# Editing a minibinder against a flavin reductase-like protein

The target is a flavin reductase-like domain-containing protein from Alphaproteobacteria.

Target sequence: MYYATEKNDHGLSYNPIKACVVPRPIGWITSVSPDGLINAAPYSFFNMLSYSPPYVLFSGGGHVEDQKEKDSVANVRATGEFVYNMATWDQRDQMNNTGLIVDRAVEELAETGLEALPSKLVSPPRIKGAPVHLECKLHEIVNLPGKDATSTHQAVFGLVVGVHIADDAITAEGIFDVARYKPLSRLGYKDYAWTDESVIFQMEKRTPEEMSDKAPKSSE

Starting binder sequence: MTSQELSDLVEELIELKDAAEKGELDIEQLEKLADVILSAQNYVDQIDEAGENGEGAGLSEEDEKNAHRLNLLTPAVWKVLDAKREAAEKAAQ

Predicted starting complex, target first:
Amino acid sequence: MYYATEKNDHGLSYNPIKACVVPRPIGWITSVSPDGLINAAPYSFFNMLSYSPPYVLFSGGGHVEDQKEKDSVANVRATGEFVYNMATWDQRDQMNNTGLIVDRAVEELAETGLEALPSKLVSPPRIKGAPVHLECKLHEIVNLPGKDATSTHQAVFGLVVGVHIADDAITAEGIFDVARYKPLSRLGYKDYAWTDESVIFQMEKRTPEEMSDKAPKSSE
Amino acid sequence: MTSQELSDLVEELIELKDAAEKGELDIEQLEKLADVILSAQNYVDQIDEAGENGEGAGLSEEDEKNAHRLNLLTPAVWKVLDAKREAAEKAAQ
């Protein structure tokens, strides 16, 4: 089937576009207000953009009529700092519950069963139990226009300045085995997936010589 | 808008879609109907997206029901609109 997004005439039970860009990593973002109130929220519009230097992004927005900036974005705009926490199978319920408790109330983090750990270079805390934390400084917020004048989407770009990795995920060979923790991905609709060793395979890229008609001959 | 306001709008749009299928709307009225349905779809999609990003409760069960109804209206209205545009073009030859 085909539809143009301008018409949005797909005729399906749900908007299919969010099921077309999968699997999406989950940005479980902690931030603090200027008054010290902690916010934690998961973002399914999240990714790594580079690693030299390492940049990440998350996108917040989609508000209607009230046009209010989301709490995480407001905190990052005001303080220039946030923390990424890797969402895993073991913490899936706690991660989902932070999406329901998004106000600036500091005490509600503990009521979700989460424990905060201090960060080293930024003010927002790390979530205990997450095997990876990335301490980030704001690089830029880009507004993406919504369908009308009352809506906007905000892409928040962060420079990673600190990296935490759980020691027990590092092999004797110095390899980070993240699959041990079953990191979560968002699929379409209400679906999630986790990654473990059963679904991982390796691919090797061919060299330019291997792809050339004049690839080196075995005679060396 | 409230869930009741959305429900009331969706009922009105269904009535207009039924009128469209009976041939009771002209091209200008059909174009406006398609625009209103699209605006309602976008409103609902924005609420759903906010809930997906941990920025709200997302769609209530009532709003999900109405989202499905809106999604069925759009192709039905465009089918009528395209047919009327084609007929008008042939009549002008």
């Amino acid at each position: 089937m085909y539809y143009a997004t301008e018409k949005n005439d797909h005729g399906l039970s749900y908007n299919p576009i969010k099921a077309c860009v999968v699997p999406r990593p989950i940005g479980w973002i902690t931030s603090v207000s200027p008054d010290g109130l902690i916010n934690a929220a998961p973002y399914s519009f999240f990714n790594m953009l580079s690693y030299s230097p390492p940049y990440v992004l998350f996108s917040g927005g989609g508000h209607v009529e009230d046009q209010k900036e989301k709490d995480s974005v407001a905190n990052v705009r005001a303080t220039g700092e946030f923390v990424y926490n890797m969402a895993t199978w073991d913490q899936r319920d706690q991660m989902n519950n932070t999406g329901l408790i998004v106000d600036r109330a500091v005490e509600e983090l503990a009521e979700t069963g989460l424990e905060a750990l201090p960060s080293k270079l930024v003010s927002p805390p790390r979530i205990k139990g997450a095997p990876v934390h990335l301490e980030c400084k704001l690089h830029e917020i880009v507004n993406l226009p919504g369908k009308d004048a009352t809506s906007t989407h905000q892409a928040v770009f962060g420079l990673v300045v600190g990296v935490h990795i759980a020691d027990d995920a590092i092999t004797a060979e110095g390899i980070f085995d993240v699959a041990r923790y079953k990191p979560l991905s968002r699929l379409g609709y209400k679906d999630y997936a986790w990654t473990d060793e059963s679904v991982i395979f390796q691919m090797e890229k061919r060299t330019p010589e291997e792809m050339s008609d004049k690839a080196p001959k075995s005679s060396e | 808008m409230t869930s009741q306001e959305l429900s009331d709008l969706v009922e009105e749009l269904i009535e207009l879609k039924d009128a469209a299928e009976k041939g009771e709307l002209d091209i200008e009225q059909l174009e406006k109907l398609a625009d209103v349905i699209l605006s309602a779809q976008n409103y609902v999609d924005q609420i759903d997206e906010a809930g997906e990003n941990g920025e709200g409760a997302g769609l209530s069960e009532e709003d999900e029901k109405n989202a499905h109804r809106l999604n069925l209206l759009t192709p039905a209205v465009w089918k009528v609109l395209d047919a009327k545009r084609e007929a008008a073009e042939k009549a002008a030859q």

Every structure and outcome here reflects a computed view of the interface, not a laboratory measurement.

## 1. p.Glu49Gln and p.Glu55Asp

In the starting binder, the first incumbent, Glu49 on helix 2 rests against target Phe45, while loop residue Glu55 touches target Lys70 and hydrogen-bonds to target Tyr43. The variant is predicted to bind on par with the incumbent and is not kept.

Gln49 retains its packing and adds a hydrogen bond to target His153. The shorter Asp55 still reaches Lys70 but releases Tyr43, so gain and loss may cancel.

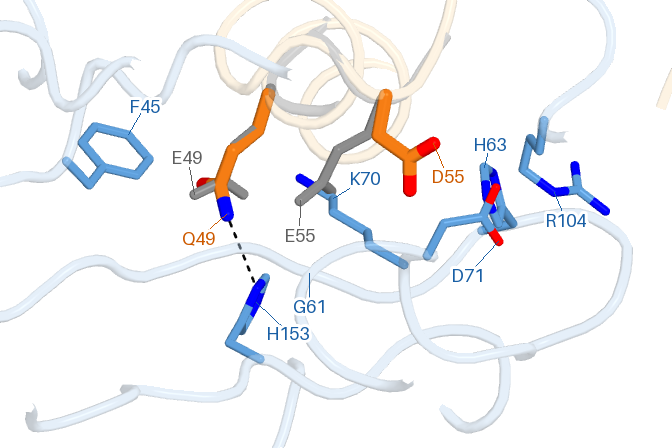
Edits p.Glu49Gln and p.Glu55Asp, old side chains gray and new ones orange, with target Phe45, Lys70 and His153 in blue. Here and below, any dashes link polar atoms that lie close in one sampled model; the description keeps to bonds found in a majority of the models.

## 2. p.Leu38Trp and p.Gln46Tyr

On helix 2, Leu38 touches target Asn8, and Gln46 lies against target Val64 while hydrogen-bonding to target Ser151. With both aromatics introduced, predicted affinity falls.

Trp38 spreads over target Glu6, Asn8 and Lys147, and Tyr46 trades the Ser151 bond for contact with target Thr150. The binder shifts, and its Asp48 loses a salt bridge to target Lys18. The added bulk may fit only by displacing the helix.

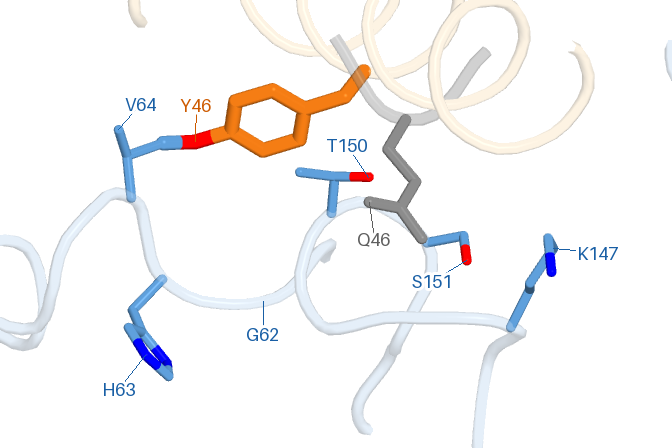
Edit p.Gln46Tyr beside target Val64, Thr150 and Ser151.

## 3. p.Asp45Trp and p.Thr74Val

Asp45 on helix 2 hydrogen-bonds to target Asn15, and Thr74 on helix 3 touches target Asp9. In this variant, the modelled interaction is greatly weakened.

The binder cannot be placed reliably, so no contacts explain the loss. An indole crowding a small polar site is plausible, but the edits are not separated.

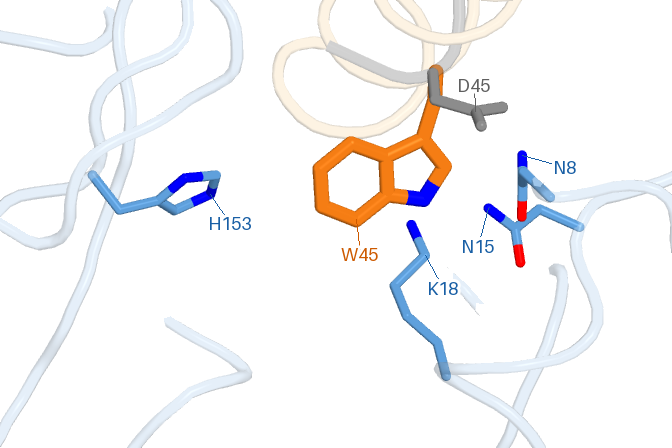
Edit p.Asp45Trp near target Asn8, Asn15 and Lys18.

## 4. p.Glu52Asp and p.Ser60Tyr

Glu52, at the end of helix 2, forms a salt bridge with target Arg24 and hydrogen-bonds to target Ser44 and Arg186. Loop residue Ser60 has no steady partner. The variant is predicted to bind more tightly and becomes the incumbent.

Asp52 pairs with target Lys18 and Arg186 and bonds backbone to backbone with Ser44. The shorter acid probably lets the main chain settle closer while keeping its charge among basic groups. Tyr60 makes no lasting contact, though an indirect contribution remains possible.

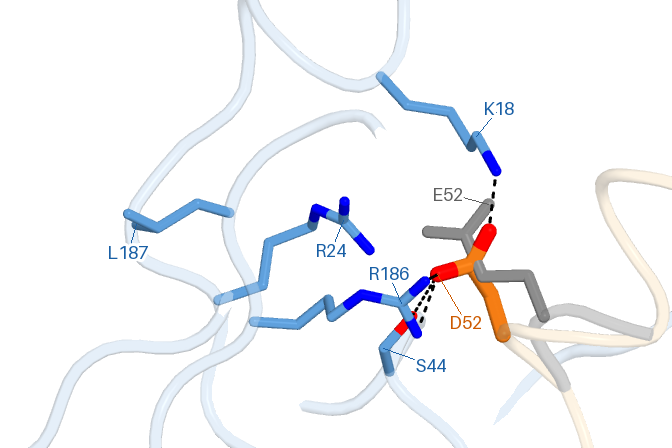
Edit p.Glu52Asp among target Lys18, Arg24, Ser44 and Arg186.

## 5. p.Asp45Glu and p.Asp48Asn

On helix 2, Asp45 hydrogen-bonds to target Asn15 and Asp48 pairs with target Lys18. With these edits introduced, computed affinity falls sharply.

Glu45 touches Asn15 without bonding, and neutral Asn48 has no steady partner. Binder Gln41 and Asn42 also lose packing. This face of the helix seems to depend on exact reach, on charge, or on both.

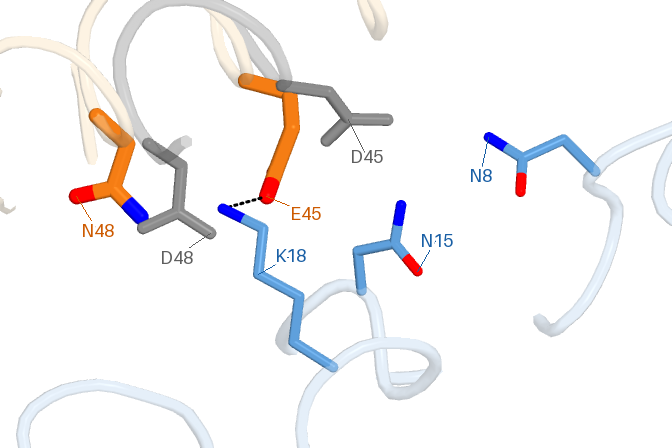
Edits p.Asp45Glu and p.Asp48Asn facing target Asn8, Asn15 and Lys18.

## 6. p.Leu38Asn and p.Asn71Gln

Leu38 grazes target Glu6 through Asn8. Asn71 on helix 3 rests on target His10 and hydrogen-bonds to the backbone of target Ser13. In this variant, the predicted interaction is much weaker.

Gln71 bonds to His10 instead of the backbone, while Asn38 remains peripheral. Binder Gln41 and Asp45 lose their hydrogen bonds to target Asn8 and Asn15. The longer amide may disturb the alignment along this target loop, although losing the leucine could also matter.

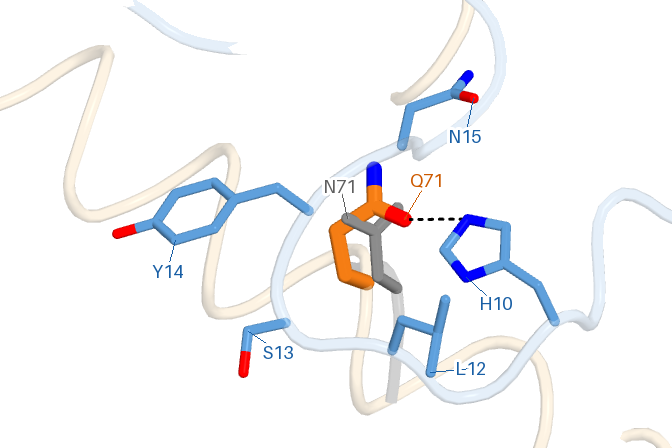
Edit p.Asn71Gln against target His10, Ser13 and Tyr14.

## 7. p.Glu11Arg and p.Gly54Phe

Glu11 on helix 1 makes no steady target contact, whereas loop residue Gly54 bonds backbone to backbone with target Pro42. The variant is expected to bind more loosely than the incumbent.

Arg11 stays unengaged. Phe54 touches target Pro42, Asn96 and Gly99, but the backbone bond disappears, as do those between binder Asp52 and target Ser44. A side chain here probably pushes the loop out of position.

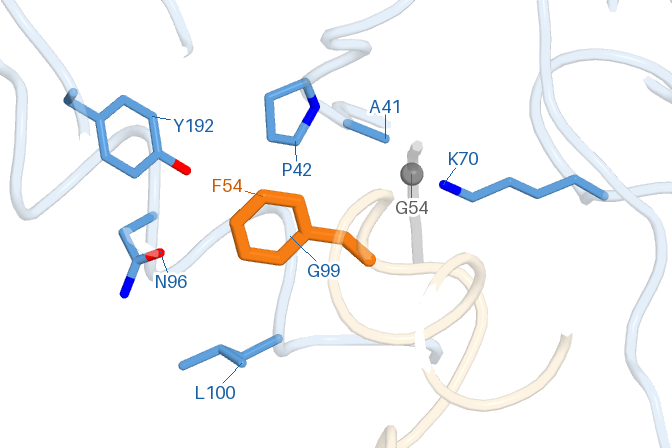
Edit p.Gly54Phe near target Pro42, Asn96 and Gly99.

## 8. p.Gly54Trp, p.Glu64Tyr and p.Trp78Tyr

Gly54 bonds to target Pro42. On helix 3, Glu64 engages target Tyr14 and Lys190, and Trp78 lies against target Lys7. With all three edits introduced, predicted affinity drops steeply.

No dependable arrangement emerges, leaving the cause open. Crowding at position 54 and removal of the charge that pairs with Lys190 are both candidates.

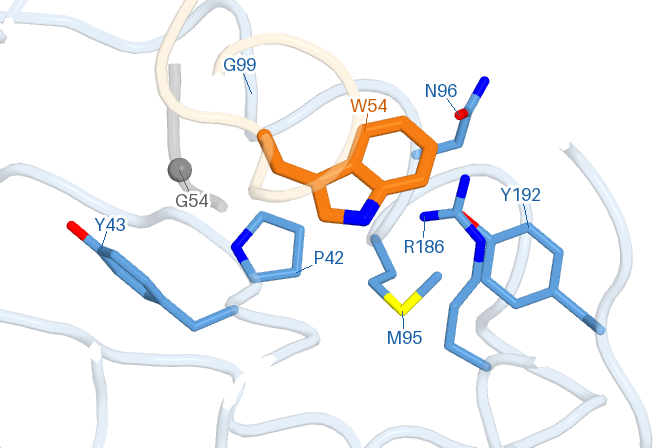
Edit p.Gly54Trp among target Pro42, Met95, Asn96 and Tyr192.

## 9. p.Val10Ile and p.Ala67Thr

Neither Val10 on helix 1 nor Ala67 on helix 3 steadily touches the target. In this variant, the modelled interaction is strengthened, and both edits carry forward.

Thr67 reaches target Tyr14, and neighboring binder His68 gains a hydrogen bond to target Ser13. The slightly larger side chain may fill a gap beside the ring. Ile10 stays off the interface, so any effect it has is presumably indirect.

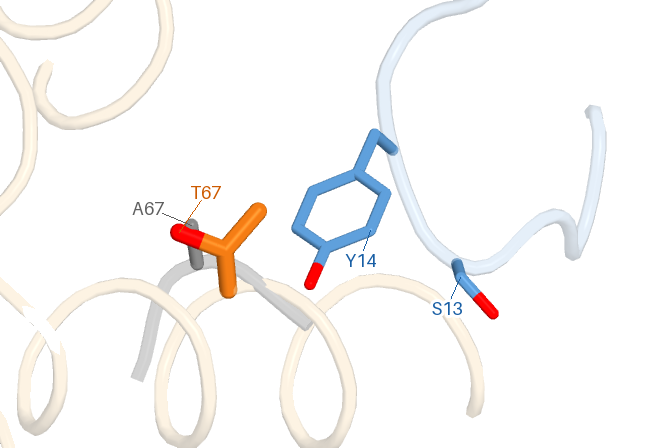
Edit p.Ala67Thr beside target Ser13 and Tyr14.

## 10. p.Glu49Met and p.Trp78Gln

In the incumbent, Glu49 touches target Phe45 and hydrogen-bonds to target His153, while Trp78 covers target Lys7. The variant is predicted to bind far more loosely.

Met49 touches both partners but lacks the hydrogen bond, and Gln78 only brushes target Lys7 and Asp9. Losing a polar tip at one site and a broad ring at the other may each contribute.

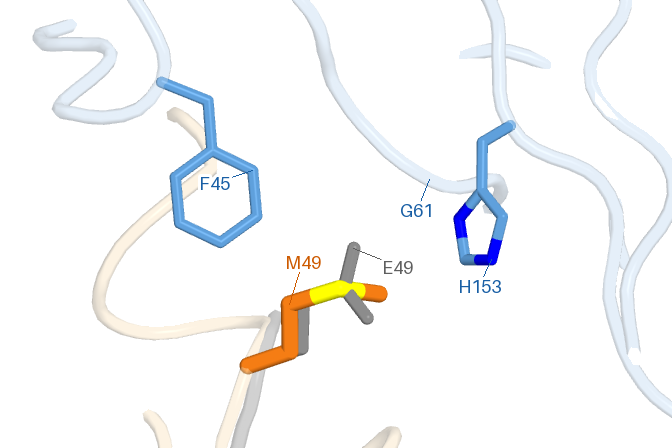
Edit p.Glu49Met with target Phe45, Gly61 and His153.

## 11. p.Ser39Asp, p.Tyr43Phe and p.Thr74Met

On binder helix 2, Ser39 has no steady partner and Tyr43 grazes target Val64; on helix 3, Thr74 touches target Asp9. With these edits introduced, computed affinity rises, making this the incumbent.

Asp39 forms a salt bridge with target Lys147, while Phe43 and Met74 keep the earlier contacts. Binder Gln41 and Glu49 gain hydrogen bonds to target Asn8 and the target Gly61 backbone. The new charge pair is a plausible cause, but no edit is isolated.

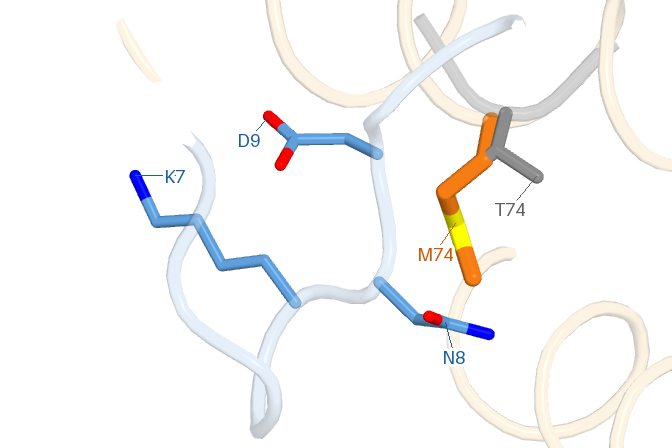
Edit p.Thr74Met beside target Lys7, Asn8 and Asp9.

## 12. p.Trp78Gln and p.Ala92Glu

Trp78 now lies across target Lys7 and Asp9, while Ala92, farther along helix 3, has no steady partner. In this variant, the predicted interaction is weakened.

Gln78 touches the same residues and Glu92 stays free, but binder Ile47 loses contact with target Val64. Both variants containing Gln78 fare worse, suggesting that the broad indole suits this surface better, although neither tests that edit alone.

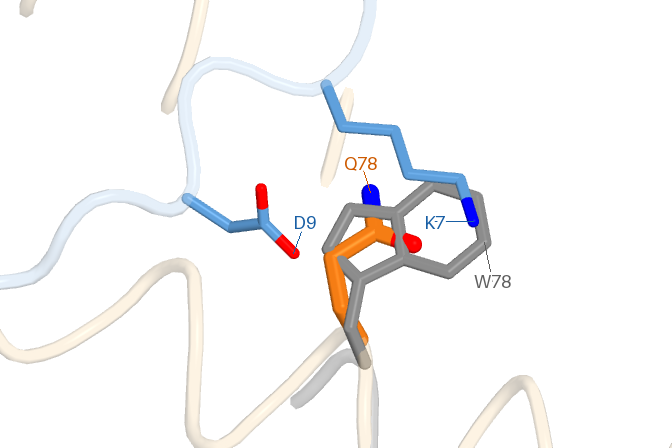
Edit p.Trp78Gln against target Lys7 and Asp9.

## 13. p.Glu55Gly and p.His68Asn

Glu55 touches target His63, Lys70, Asp71 and Val102, making hydrogen bonds but bringing its charge close to that of Asp71. His68 hydrogen-bonds to target Ser13. Predicted binding is about level with the incumbent, which stays.

Gly55 keeps only a backbone bond to Lys70, and Asn68 touches Ser13 without bonding. Relief of charge repulsion, or new bonds from binder Ala50 and Asn53, may offset the losses.

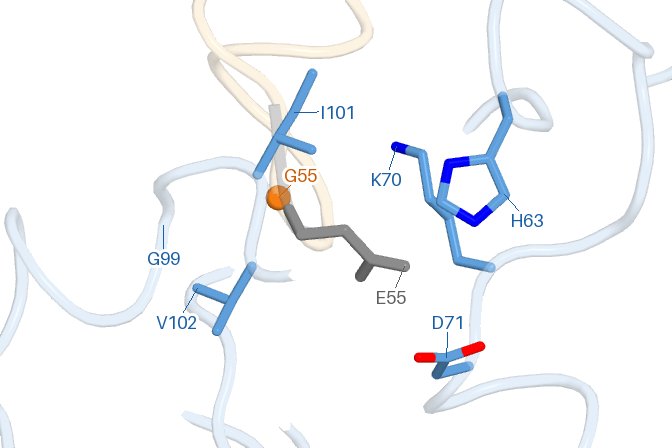
Edit p.Glu55Gly among target His63, Lys70, Asp71 and Val102.

## 14. p.Glu55Asp, p.Gly56Glu and p.Asp82Ala

Glu55 occupies the patch around target Lys70, Gly56 bonds backbone to backbone with target Gly99, and Asp82 on helix 3 pairs with target Lys7. With these edits introduced, modelled affinity falls sharply.

The binder shifts, Asp55 and Ala82 have no steady partners, and Glu56 merely skims target Arg186. Since Asp55 is tolerated in variant 1, the lost glycine or the lost salt bridge seems the likelier cause.

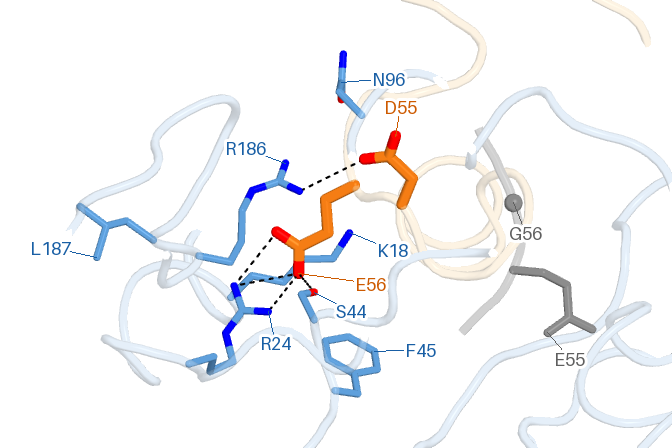
Edits p.Glu55Asp and p.Gly56Glu near target Ser44, Asn96 and Arg186, with the old binder laid onto the new pose.

## 15. p.Asn53Leu and p.Met74Glu

Loop residue Asn53 nestles against target Tyr43, Phe45 and Gly60 and hydrogen-bonds to the backbone of target Ser44 and Phe45. Met74 touches target Asp9. In this variant, the computed interaction is greatly weakened.

The binder finds no reliable placement, so only chemistry suggests reasons. Leucine cannot reproduce the amide's hydrogen bonds, and Glu74 would set one acid beside another.

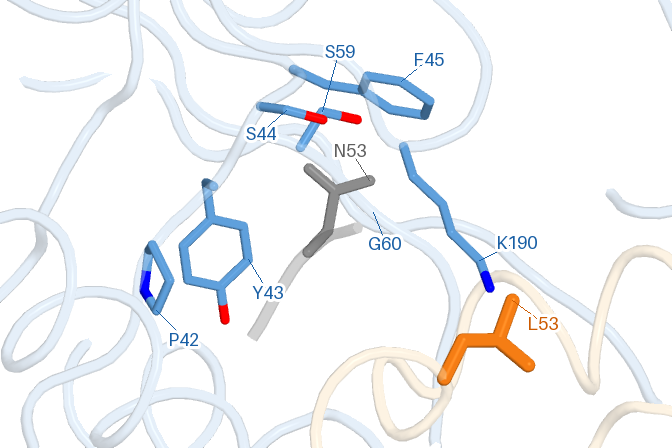
Edit p.Asn53Leu near target Tyr43, Ser44 and Phe45, with the variant laid onto the earlier design's pose.

## 16. p.Gly54Ala and p.Thr67Ala

Gly54 bonds to the target Pro42 backbone, and Thr67 rests on target Tyr14. The variant is predicted to bind much more loosely than the incumbent.

Both alanines make only glancing contacts. The Pro42 bond and Tyr14 packing vanish, and binder Asp52 again loses its backbone bonds to target Ser44. Even a methyl group appears to disturb the loop, though reverting position 67 may share the blame.

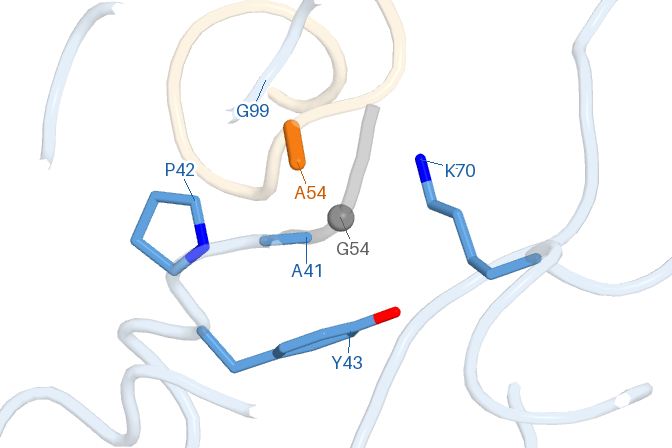
Edit p.Gly54Ala among target Ala41, Pro42, Lys70 and Gly99.

## 17. p.Ile47Phe and p.Asp48Leu

On helix 2, Ile47 touches target Val64 and Asp48 pairs with target Lys18. With both edits introduced, expected affinity declines.

Phe47 finds no steady partner, and Leu48 meets target Tyr14. Binder Glu49 now pairs with Lys18, abandoning target Phe45, Gly61 and His153. Removing one acid apparently draws its neighbor away from a useful site.

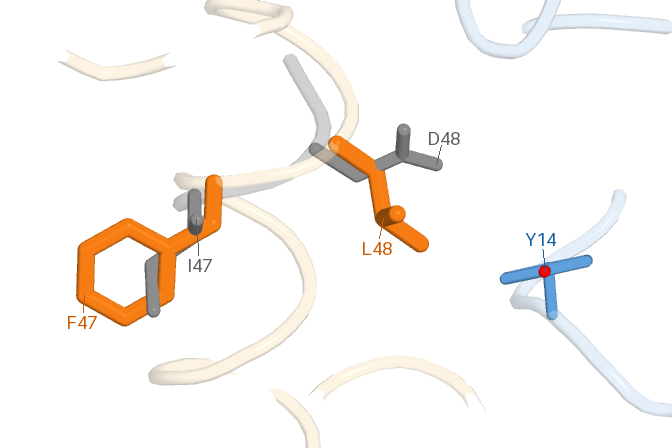
Edits p.Ile47Phe and p.Asp48Leu with target Tyr14, the old binder laid onto the new pose.

## 18. p.Asp39Ser, p.Gly54Asn and p.Ala57Met

Asp39 pairs with target Lys147, Gly54 bonds to target Pro42, and loop residue Ala57 grazes target Leu100. In this variant, the predicted interaction is weakened.

Ser39 loses the salt bridge. Asn54 touches target Ala41, Pro42 and Gly99, and Met57 settles on Leu100, but the backbone bonds to Pro42 and target Ser44 disappear. The added packing seems unable to repay these polar losses.

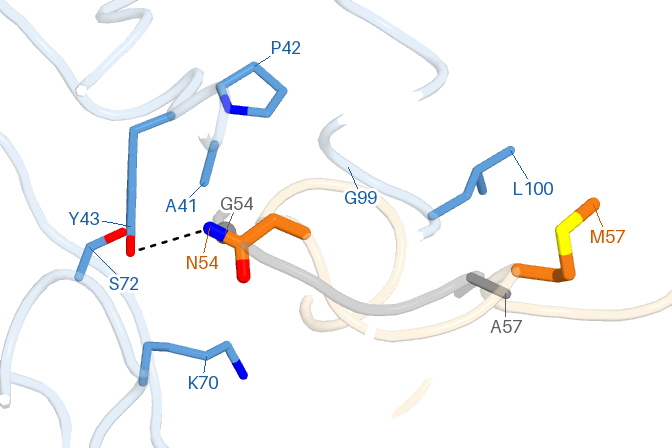
Edits p.Gly54Asn and p.Ala57Met near target Ala41, Pro42, Gly99 and Leu100.

## The resulting design and what the target favors

The best design is variant 11, predicted to bind far better than the start. It carries p.Glu52Asp, p.Ser60Tyr, p.Val10Ile, p.Ala67Thr, p.Ser39Asp, p.Tyr43Phe and p.Thr74Met.

Final binder sequence: MTSQELSDLIEELIELKDAAEKGELDIEQLEKLADVILDAQNFVDQIDEAGDNGEGAGLYEEDEKNTHRLNLLMPAVWKVLDAKREAAEKAAQ

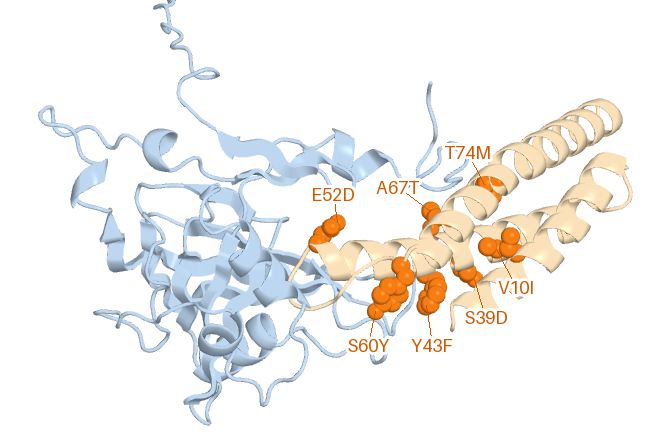
The whole final complex, target pale blue and binder pale orange, with side chains that differ from the start as orange spheres.

Because edits come in groups, preferences at single positions are inferences. Along binder helix 2, the predictions favor acids of the proper reach: Asp39 for target Lys147, Asp45 for target Asn15, Asp48 for target Lys18, and the short Asp52 for target Lys18 and Arg186. Position 49 suits glutamate or glutamine, which can lie against target Phe45 while bonding to target His153.

In the binder loop, they favor close hydrogen bonding to the target backbone, through the amide of Asn53 and the main chain of Gly54 and Gly56. Position 55 is more forgiving, despite its extensive contacts.

On helix 3, they favor Thr67 against target Tyr14, Asn71 on the backbone of target Leu12 and Ser13, and Trp78 across target Lys7 and Asp9. Binder Glu64 and Asp82 add salt bridges to target Lys190 and Lys7.

The predictions disfavor every side chain tried at position 54, added aromatic bulk on the contact face of helix 2, hydrophobic replacements for the polar anchors, and possibly an acid facing target Asp9. New packing is a poor trade here when it costs backbone hydrogen bonds or salt bridges.